Q: The target is a phage ABA sandwich domain-containing protein from Rhizobium, possibly only one domain of it, and the binder is a nanobody. Residues are numbered sequentially along each chain shown.
Target sequence: MGVHDTIKALLSTKQGSRDLDLEVAAIFGWSTAKVETPDKASGFLVYKTVWIDPKTSQPGFVPHYTTDLQAGYDLSAELSPQGAVAVVIESDASRATFEGEDPIYHPDPAVALCIACLTYASRHA
Starting nanobody sequence: QVQLQESGGGLVQPGGSLRLSCAASGSISSLNRMGWYRQPPGKQREWVATIVRVGLPYYADSVKGRFAISRDNAKNTVYLQMNDLKPEDTAVYYCNARRDDVSSWGQGTQVTVSS

Structure prediction before any mutation:
């Protein structure tokens, strides 16, 4: 199961990563596409992989979900626009809590919030 | 590859409603997203709405508040409820499904809004 595997990976890391950002993105609807682009050296068309933002259906930049707390907050606001979300930040212990849900603990607050978003989404999908 | 079959198109007066259905040949619960696109007469295909794997819906600005996308995982079907239809909504509507970089398209269903 993709969601539970990603939660497990996030729980087992001390900090986020770009690879984890992409795993989170895929769960929340980002997909890949190949686009033709001229190769600068040869001039021949080659395919480049881009990520497609589900909110626009256009190429976009996958947010730094697992390292940027603002990106996780934006995701939480999409998931629960009327509910409260709390993040308690401590030097090596943090937690993230959606209203009415159990807290998610992780040393990194951005990772904690990502796990909370994934957990919330899996329960309300 | 999932096979997609649209239905529910037709002729409707302005202000009317239609519900489009898109039946998939297999499970839709693992797809990254499903969505609706439309191609108005003489124009390029344009995005209408998306529903992602976790159930969040997204809409083009031109249809927000009038269209609603939903899904039924048990029936492997995605719906587009279209309310307050306008002549500019006239188009062939296509269902799309994506898993990773693989995209599947339906054959399209005609929606005509005529005063």
């Amino acid at each position: 199961m993709g969601v539970h595997d990603t939660i497990k990976a996030l729980l087992s890391t001390k900090q986020g990563s770009r690879d984890l950002d992409l795993e989170v993105a895929a769960i929340f609807g980002w997909s890949t596409a190949k686009v033709e682009t001229p190769d600068k050296a040869s001039g021949f068309l080659v395919y480049k992989t881009v990520w497609i933002d589900p909110k626009t259906s256009q190429p976009g930049f996958v947010p730094h979900y697992t390292t940027d707390l603002q990106a996780g907050y934006d995701l939480s606001a999409e998931l629960s626009p009327q509910g409260a979300v709390a993040v308690v930040i401590e030097s090596d212990a943090s937690r993230a809590t959606f209203e009415g849900e159990d807290p998610i603990y992780h040393p990194d607050p951005a990772v904690a919030l990502c796990i909370a978003c994934l957990t919330y989404a899996s329960r309300h999908a | 590859q999932v096979q997609l079959q649209e239905s529910g198109g037709g002729l409707v007066q302005p202000g009317g409603s239609l519900r489009l259905s898109c039946a998939a040949s297999g499970s839709i619960s693992s797809l990254n997203r499903m969505g609706w696109y439309r191609q108005p007469p003489g124009k390029q295909r344009e995005w209408v709405a998306t529903i992602v794997r976790v159930g969040l819906p997204y809409y083009a600005d031109s249809v927000k508040g009038r269209f609603a996308i939903s899904r039924d995982n048990a029936k492997n079907t995605v719906y587009l409820q279209m309310n307050d239809l306008k002549p500019e909504d006239t188009a062939v509507y296509y269902c799309n499904a994506r898993r990773d970089d693989v995209s599947s398209w339906g054959q399209g269903t005609q929606v005509t809004v005529s005063s």
All structures and binding effects discussed here are computed predictions; none come from measurements. Step 1 is Tyr58Thr, in the nanobody's second CDR loop. Tyr58 packs on the target's Pro54 and Lys55 and hydrogen-bonds to its Glu78. What does the mutation do?

A: It is predicted to be harmful, so the starting design remains the baseline. The model finds no placement for Thr58 that it trusts, so no new contacts can be read. A likely reason is that threonine has no aromatic ring and is much smaller, leaving less surface to cover Pro54 and Lys55.

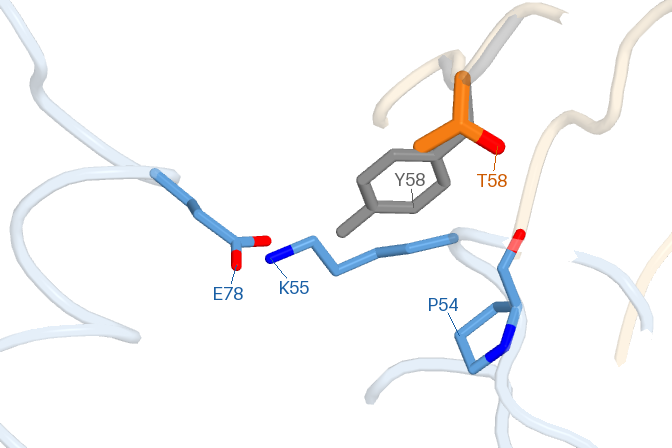
Tyr58Thr, with the old side chain in gray, the new one in orange and the target's Pro54, Lys55 and Glu78 in blue, laid onto the earlier design's pose. Throughout, dashed lines are the polar contacts of just the one model drawn; the text goes by what most predictions agree on, which may be fewer bonds.

Q: Step 2 is Val52Asp, also in CDR2. Val52 packs on the target's Phe28, Gly29 and Pro54. How does aspartate fare there?

A: This one, too, is predicted to be harmful, and the baseline stays put. Asp52 has no reliably modelled position. Valine is nonpolar and aspartate carries a negative charge, which probably sits poorly against Phe28 and Pro54.

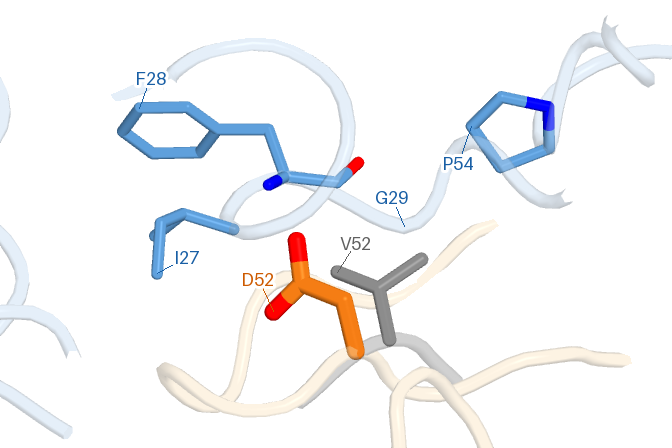
Val52Asp beside the target's Ile27, Phe28, Gly29 and Pro54.

Q: Step 3 keeps to the same position with Val52Tyr. The residue being replaced still touches Phe28, Gly29 and Pro54. Does a large aromatic side chain do any better?

A: No; Val52Tyr is predicted to be harmful and is not carried forward. The prediction is again too uncertain to assign contacts to the new residue. Tyrosine is uncharged, so charge cannot be the issue here; its much greater bulk is the more likely problem.

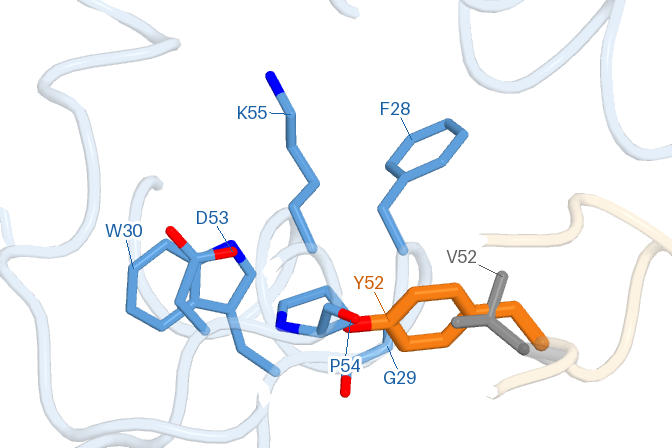
Val52Tyr near the target's Phe28, Gly29, Pro54 and neighboring residues, laid onto the earlier design's pose.

Q: Step 4 moves to CDR1 with Arg33Thr. Arg33 hydrogen-bonds to the target's Ser31. What follows when it becomes threonine?

A: The mutation is predicted to be strongly helpful, and the design carrying Thr33 becomes the baseline. The hydrogen bond to Ser31 is gone, and Thr33 packs on the target's Gly29 instead. Perhaps a short, uncharged side chain fits better beside glycine than a long, positively charged one, though a single swapped contact hardly accounts for so large a gain.

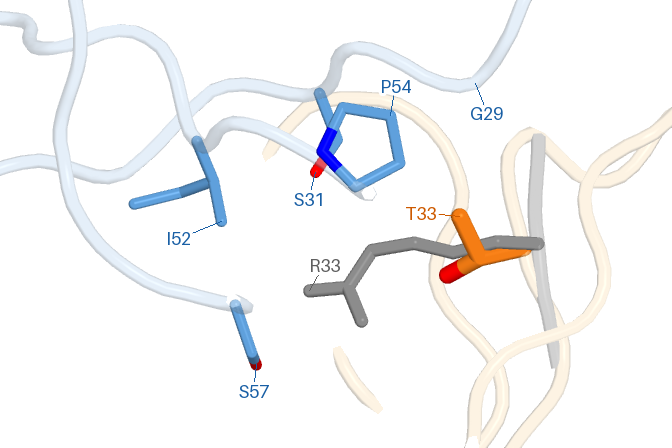
Arg33Thr with the target's Gly29, Ser31, Ile52, Pro54 and Ser57.

Q: Step 5 combines three mutations on the Thr33 baseline: Asn32Gln/Tyr58Arg/Asp101Ser. Asn32, in CDR1, packs on the target's Ser31 and hydrogen-bonds to the backbone of Ala26 and Trp30. Tyr58 has its usual contacts with Pro54, Lys55 and Glu78. Asp101, in CDR3, packs on Thr32, hydrogen-bonds to it through its own backbone, and forms a salt bridge with Lys34. What is the combined effect?

A: Together they are predicted to be strongly harmful, so the baseline is unchanged. None of the three new residues has a dependable pose. Arg58 would bring a positive charge close to the target's Lys55, and Ser101 cannot form a salt bridge with Lys34. Either could contribute, but this step cannot divide the blame.

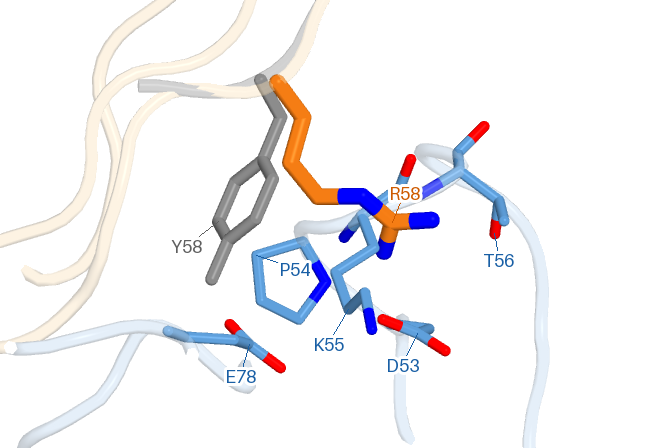
Tyr58Arg, one of the three mutations, near the target's Pro54, Lys55, Glu78 and neighbors, laid onto the earlier design's pose.

Q: Step 6 returns to position 52 with Val52Arg. Valine's partners are still Phe28, Gly29 and Pro54. Is a positive charge tolerated?

A: It is predicted to be strongly harmful, and Val52 stays in the baseline. Arg52 cannot be placed with confidence. Arginine is both long and charged, so it probably combines the drawbacks suggested for tyrosine and aspartate at this position.

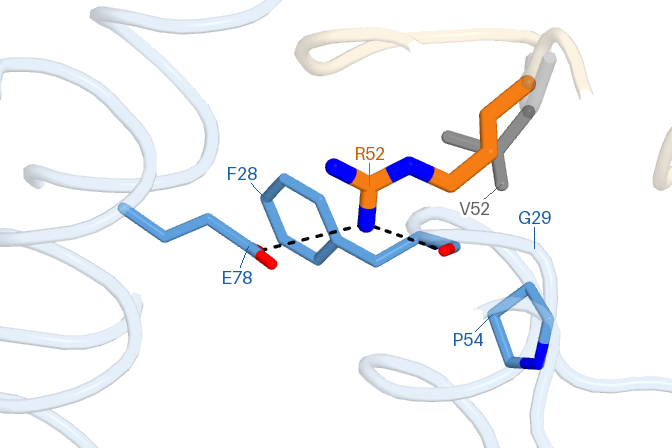
Val52Arg beside the target's Phe28, Gly29, Pro54 and Glu78.

Q: Step 7 is another triple: Met34Val/Pro57Thr/Asp100Asn. Met34 in CDR1 and Pro57 in CDR2 have no steady contact with the target. Asp100, in CDR3, forms a hydrogen bond between its backbone and that of the target's Thr32. What does the set do?

A: The trio is predicted to be helpful, and all three mutations join Thr33 in the baseline. Val34 and Thr57 still have no steady target contact, while Asn100 makes only slight contact with Ser31 and Thr32. The contacts therefore don't explain the gain, and it can't be credited to any one of the three.

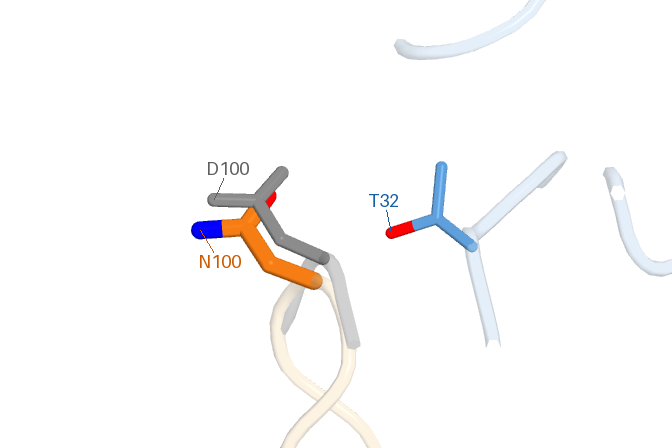
Asp100Asn, one of the three mutations, beside the target's Thr32.

Q: Step 8 tests Asn32Ser/Val54Tyr/Tyr58Trp on that new baseline. Asn32 hydrogen-bonds to the backbone of Trp30 and packs on Ser31; Val54, in CDR2, packs on Ile27, Phe28 and Ala121; Tyr58 holds Pro54, Lys55 and Glu78. Do the larger aromatics pay off?

A: The combination is predicted to be strongly harmful and is dropped. Yet Trp58 keeps every contact Tyr58 had, and Tyr54 reaches Val3, Ile27, Ala121, Ser122 and Ala125, though it loses Phe28. Ser32 has no steady contact. Crowding by the bulkier side chains is one possible reason, but the contact list doesn't settle it.

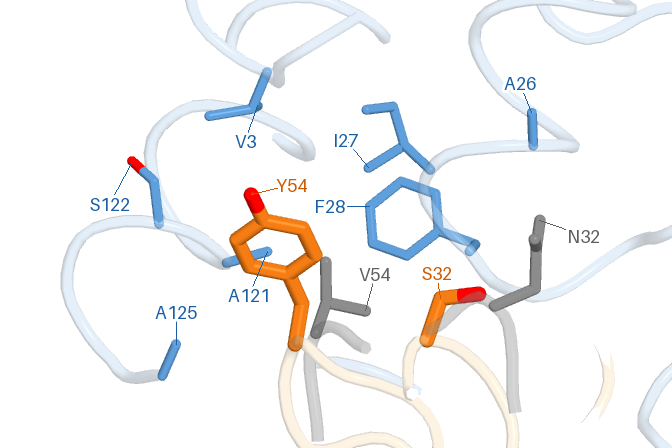
Val54Tyr and Asn32Ser with the target's Val3, Ile27, Phe28, Ala121 and other nearby residues.

Q: Step 9 is Tyr58Phe/Arg98Pro/Asp101His. Tyr58 has the same contacts as before. Arg98, in CDR3, hydrogen-bonds to Ser31 and to the backbone of Thr32, and Asp101 packs on Thr32. What happens?

A: The set is predicted to be strongly harmful, leaving the baseline as it was. Phe58 still packs on Pro54 and Lys55 but loses the hydrogen bond to Glu78, since phenylalanine has no hydroxyl. Pro98 packs on Ser31 without either of arginine's hydrogen bonds, and His101 has no steady contact. The lost polar contacts offer a plausible reason, with the share of each mutation unknown.

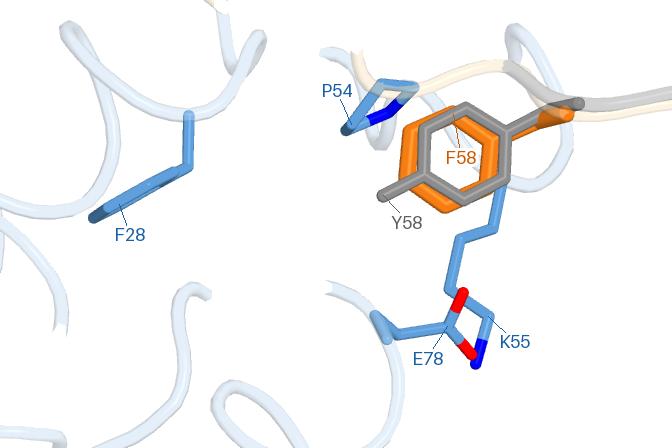
Tyr58Phe, one of the three mutations, with the target's Phe28, Pro54, Lys55 and Glu78.

Q: Step 10 takes Asn32Ser alone. Asn32 hydrogen-bonds to the backbone of the target's Trp30 and packs on Ser31. How much does that matter?

A: The mutation is predicted to be harmless: the result is about level with the baseline, which keeps Asn32. Ser32 makes only a faint contact with Gly29, so asparagine's contacts appear to contribute little overall. It also suggests that the large loss in step 8 came mainly from Val54Tyr, Tyr58Trp or the combination, rather than from Ser32 by itself.

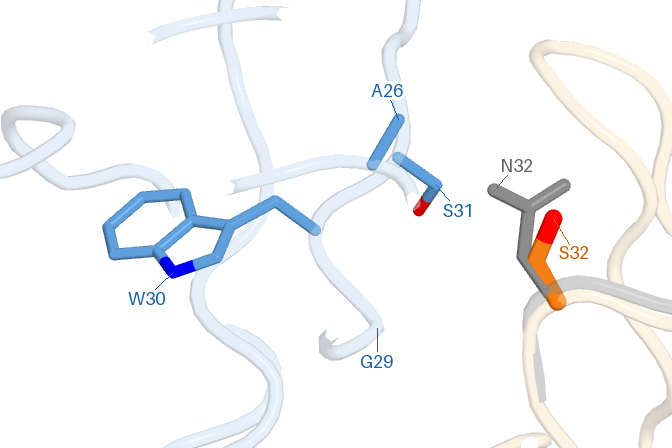
Asn32Ser near the target's Ala26, Gly29, Trp30 and Ser31.

Q: Step 11 isolates Asp101Ser, where Asp101 packs on the target's Thr32. Is the aspartate needed?

A: Apparently not: the change is predicted to be harmless, close to no change at all, and the baseline keeps Asp101. Ser101 just grazes Thr32. The smaller side chain gives up some contact, but this spot seems to carry little of the predicted binding.

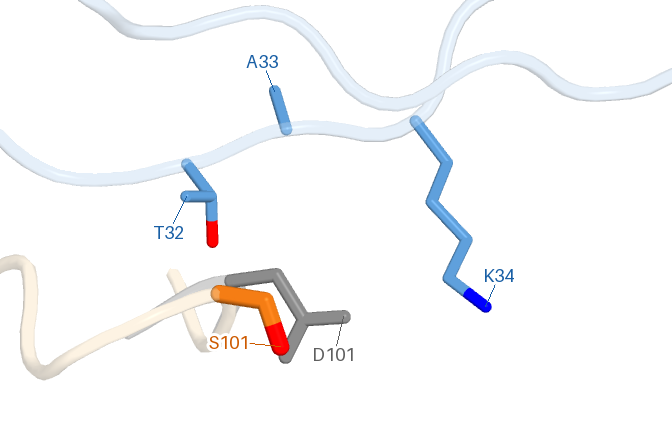
Asp101Ser beside the target's Thr32, Ala33 and Lys34.

Q: Step 12 is Thr50Met in CDR2. Thr50 has only a marginal contact with the target's Pro54. Does a longer, greasier side chain gain anything?

A: It gains a contact but not a better prediction: Thr50Met is predicted to be strongly harmful and is not kept. Met50 packs on Pro54, while the nanobody's Asn32 loses its packing on Ser31. That loss is unlikely to be the cause, given that Asn32Ser alone is harmless. Methionine's extra length may disturb its surroundings, but the contacts don't show how.

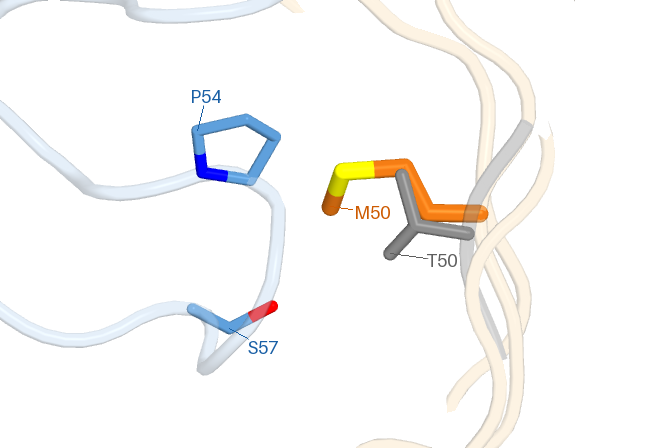
Thr50Met with the target's Pro54 and Ser57.

Q: Step 13 is Thr50Val/Asn100Thr/Asp101Leu. Thr50 barely meets Pro54, Asn100 has slight contact with Ser31 and Thr32, and Asp101 packs on Thr32. Where does this land?

A: The trio is predicted to be harmful, so the baseline holds. Val50 still only skims Pro54 and Leu101 still packs on Thr32. Thr100 even gains hydrogen bonds from its backbone to Thr32, both to that residue's backbone and to its side chain. Nothing in these contacts explains the loss, and no single mutation can be blamed.

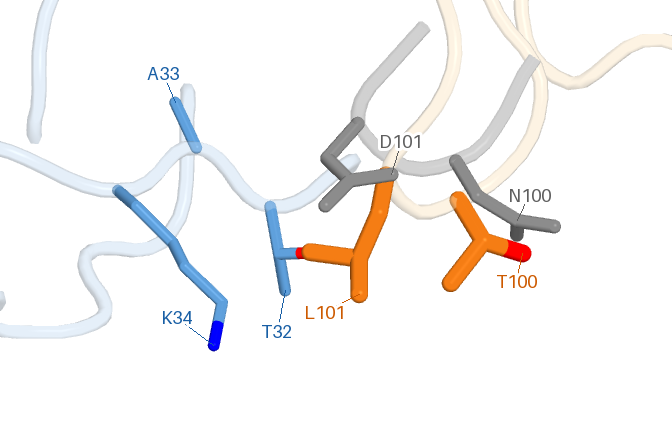
Asp101Leu and Asn100Thr with the target's Thr32, Ala33 and Lys34.

Q: Step 14 is Leu56Tyr in CDR2. Leu56 packs on the target's Leu79. Can tyrosine take over?

A: Leu56Tyr is predicted to be strongly harmful, and Leu56 remains. No trustworthy pose emerges for Tyr56. Leucine against leucine is a simple nonpolar match; tyrosine is bulkier and brings a polar hydroxyl, which may suit the spot less well.

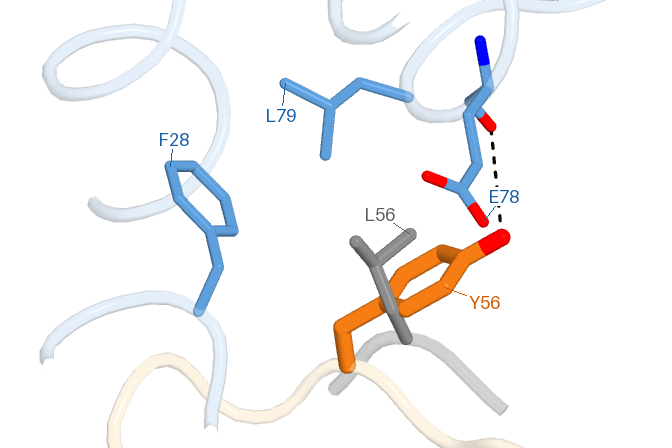
Leu56Tyr beside the target's Phe28, Glu78 and Leu79.

Q: Step 15 tests Tyr58Gln by itself. Tyr58 packs on Pro54 and Lys55 and hydrogen-bonds to Glu78. Is a polar side chain without a ring enough?

A: It isn't; the mutation is predicted to be strongly harmful, and Tyr58 stays. Gln58 has no well-defined placement. Glutamine can still hydrogen-bond, so the missing aromatic surface is the likelier weakness, in line with Tyr58Thr.

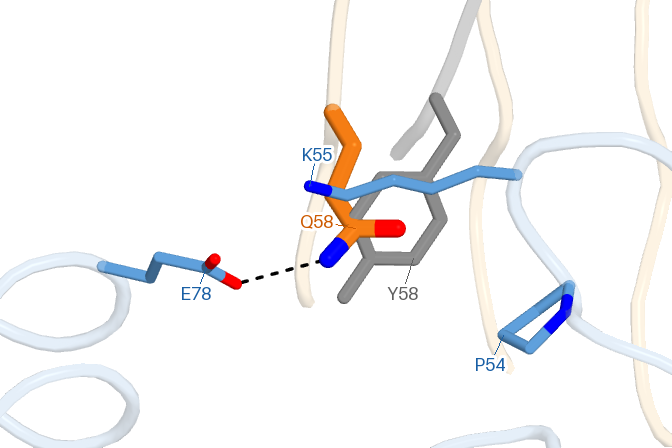
Tyr58Gln near the target's Pro54, Lys55 and Glu78.

Q: Step 16 is Val52Thr. Val52 packs on Phe28, Gly29 and Pro54. What does threonine change?

A: Val52Thr is predicted to be helpful and enters the baseline. Thr52 keeps Phe28 and Gly29 but gives up Pro54. Elsewhere in the nanobody, Trp47 gains a hydrogen bond to Ser57 and Arg53 packs on Ile27, while Val54 loses Ile27. Threonine is close to valine in size and uncharged, so it probably fits where the larger or charged residues did not.

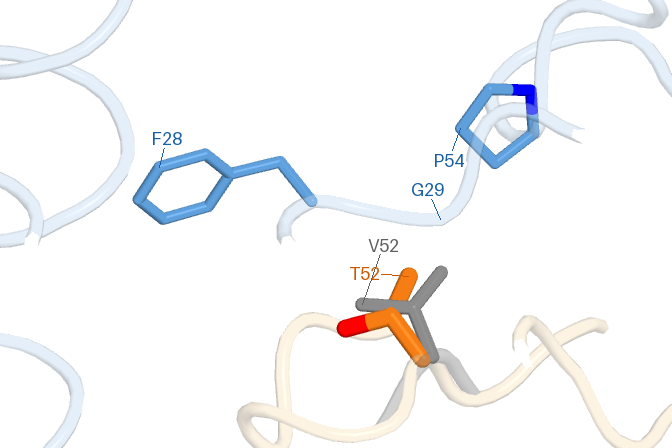
Val52Thr with the target's Phe28, Gly29 and Pro54.

Q: Step 17 is Thr50Ile/Val54Ile/Arg98Leu on the Thr52 baseline. Thr50 lightly touches Pro54 and Ser57; Val54 packs on Phe28 and Ala121; Arg98 packs on Ser31 and hydrogen-bonds to it and to the backbone of Thr32. What is the result?

A: The trio is predicted to be strongly harmful and is set aside. None of the new side chains has a pose worth interpreting. Leucine cannot make arginine's side-chain hydrogen bonds, which may be part of the reason, but the three effects can't be separated.

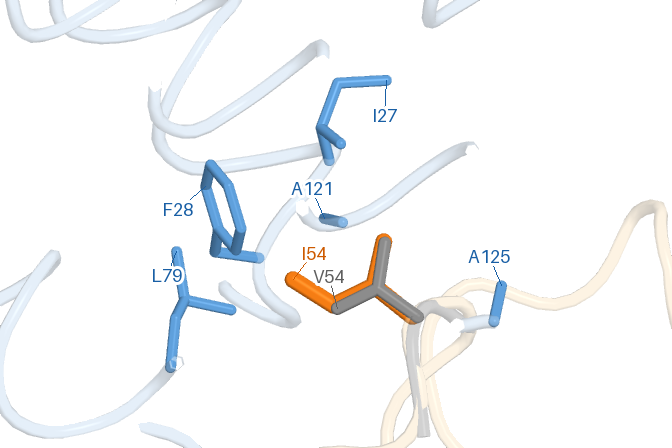
Val54Ile, one of the three mutations, near the target's Ile27, Phe28, Ala121 and neighbors, laid onto the earlier design's pose.

Q: Which design stands at the end?

A: The baseline from step 16, carrying Arg33Thr/Met34Val/Val52Thr/Pro57Thr/Asp100Asn. It is predicted to be far better than the starting design, with a confidently modelled interface.
Final nanobody sequence: QVQLQESGGGLVQPGGSLRLSCAASGSISSLNTVGWYRQPPGKQREWVATITRVGLTYYADSVKGRFAISRDNAKNTVYLQMNDLKPEDTAVYYCNARRNDVSSWGQGTQVTVSS

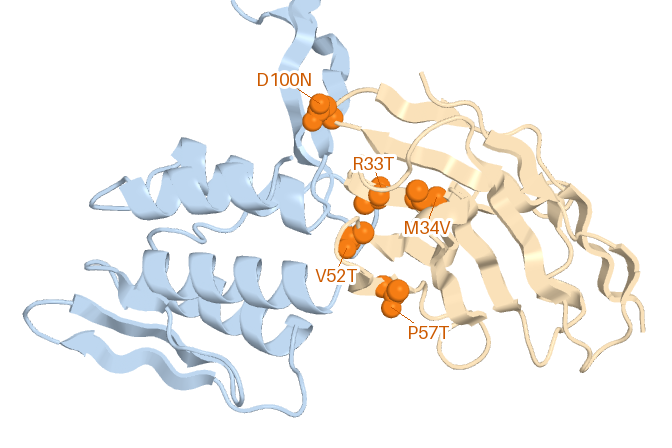
The whole final complex, with the target in pale blue, the nanobody in pale orange and the side chains that differ from the start as orange spheres.

Q: So what does this target want from a binder?

A: The predictions favor a CDR2 that covers the target's Phe28, Gly29, Pro54, Lys55 and Leu79 with closely matched side chains. Position 58 wants tyrosine, whose ring packs on Pro54 and Lys55 while it hydrogen-bonds to Glu78; threonine and glutamine each fail alone, and arginine, tryptophan and phenylalanine appear only in losing combinations. Position 52 wants something small and uncharged, with threonine ahead of valine, and aspartate, tyrosine and arginine best avoided. Leucine at 56 suits Leu79 better than tyrosine does. Threonine at 50 is best left alone: methionine is harmful there, and valine and isoleucine occur only in losing sets. Valine at 54 is also the safer choice, though its larger replacements were never tested singly.

In CDR1, threonine at 33 is strongly preferred to arginine. In CDR3, Arg98 is worth keeping for its hydrogen bonds to Ser31 and Thr32, with the caution that its replacements always came with other changes. Positions 32 and 101 each tolerate serine. The gain from Val34, Thr57 and Asn100 belongs to the three together. Finally, added contacts are no guarantee: Met50 gains packing on Pro54 and is still predicted to be much worse.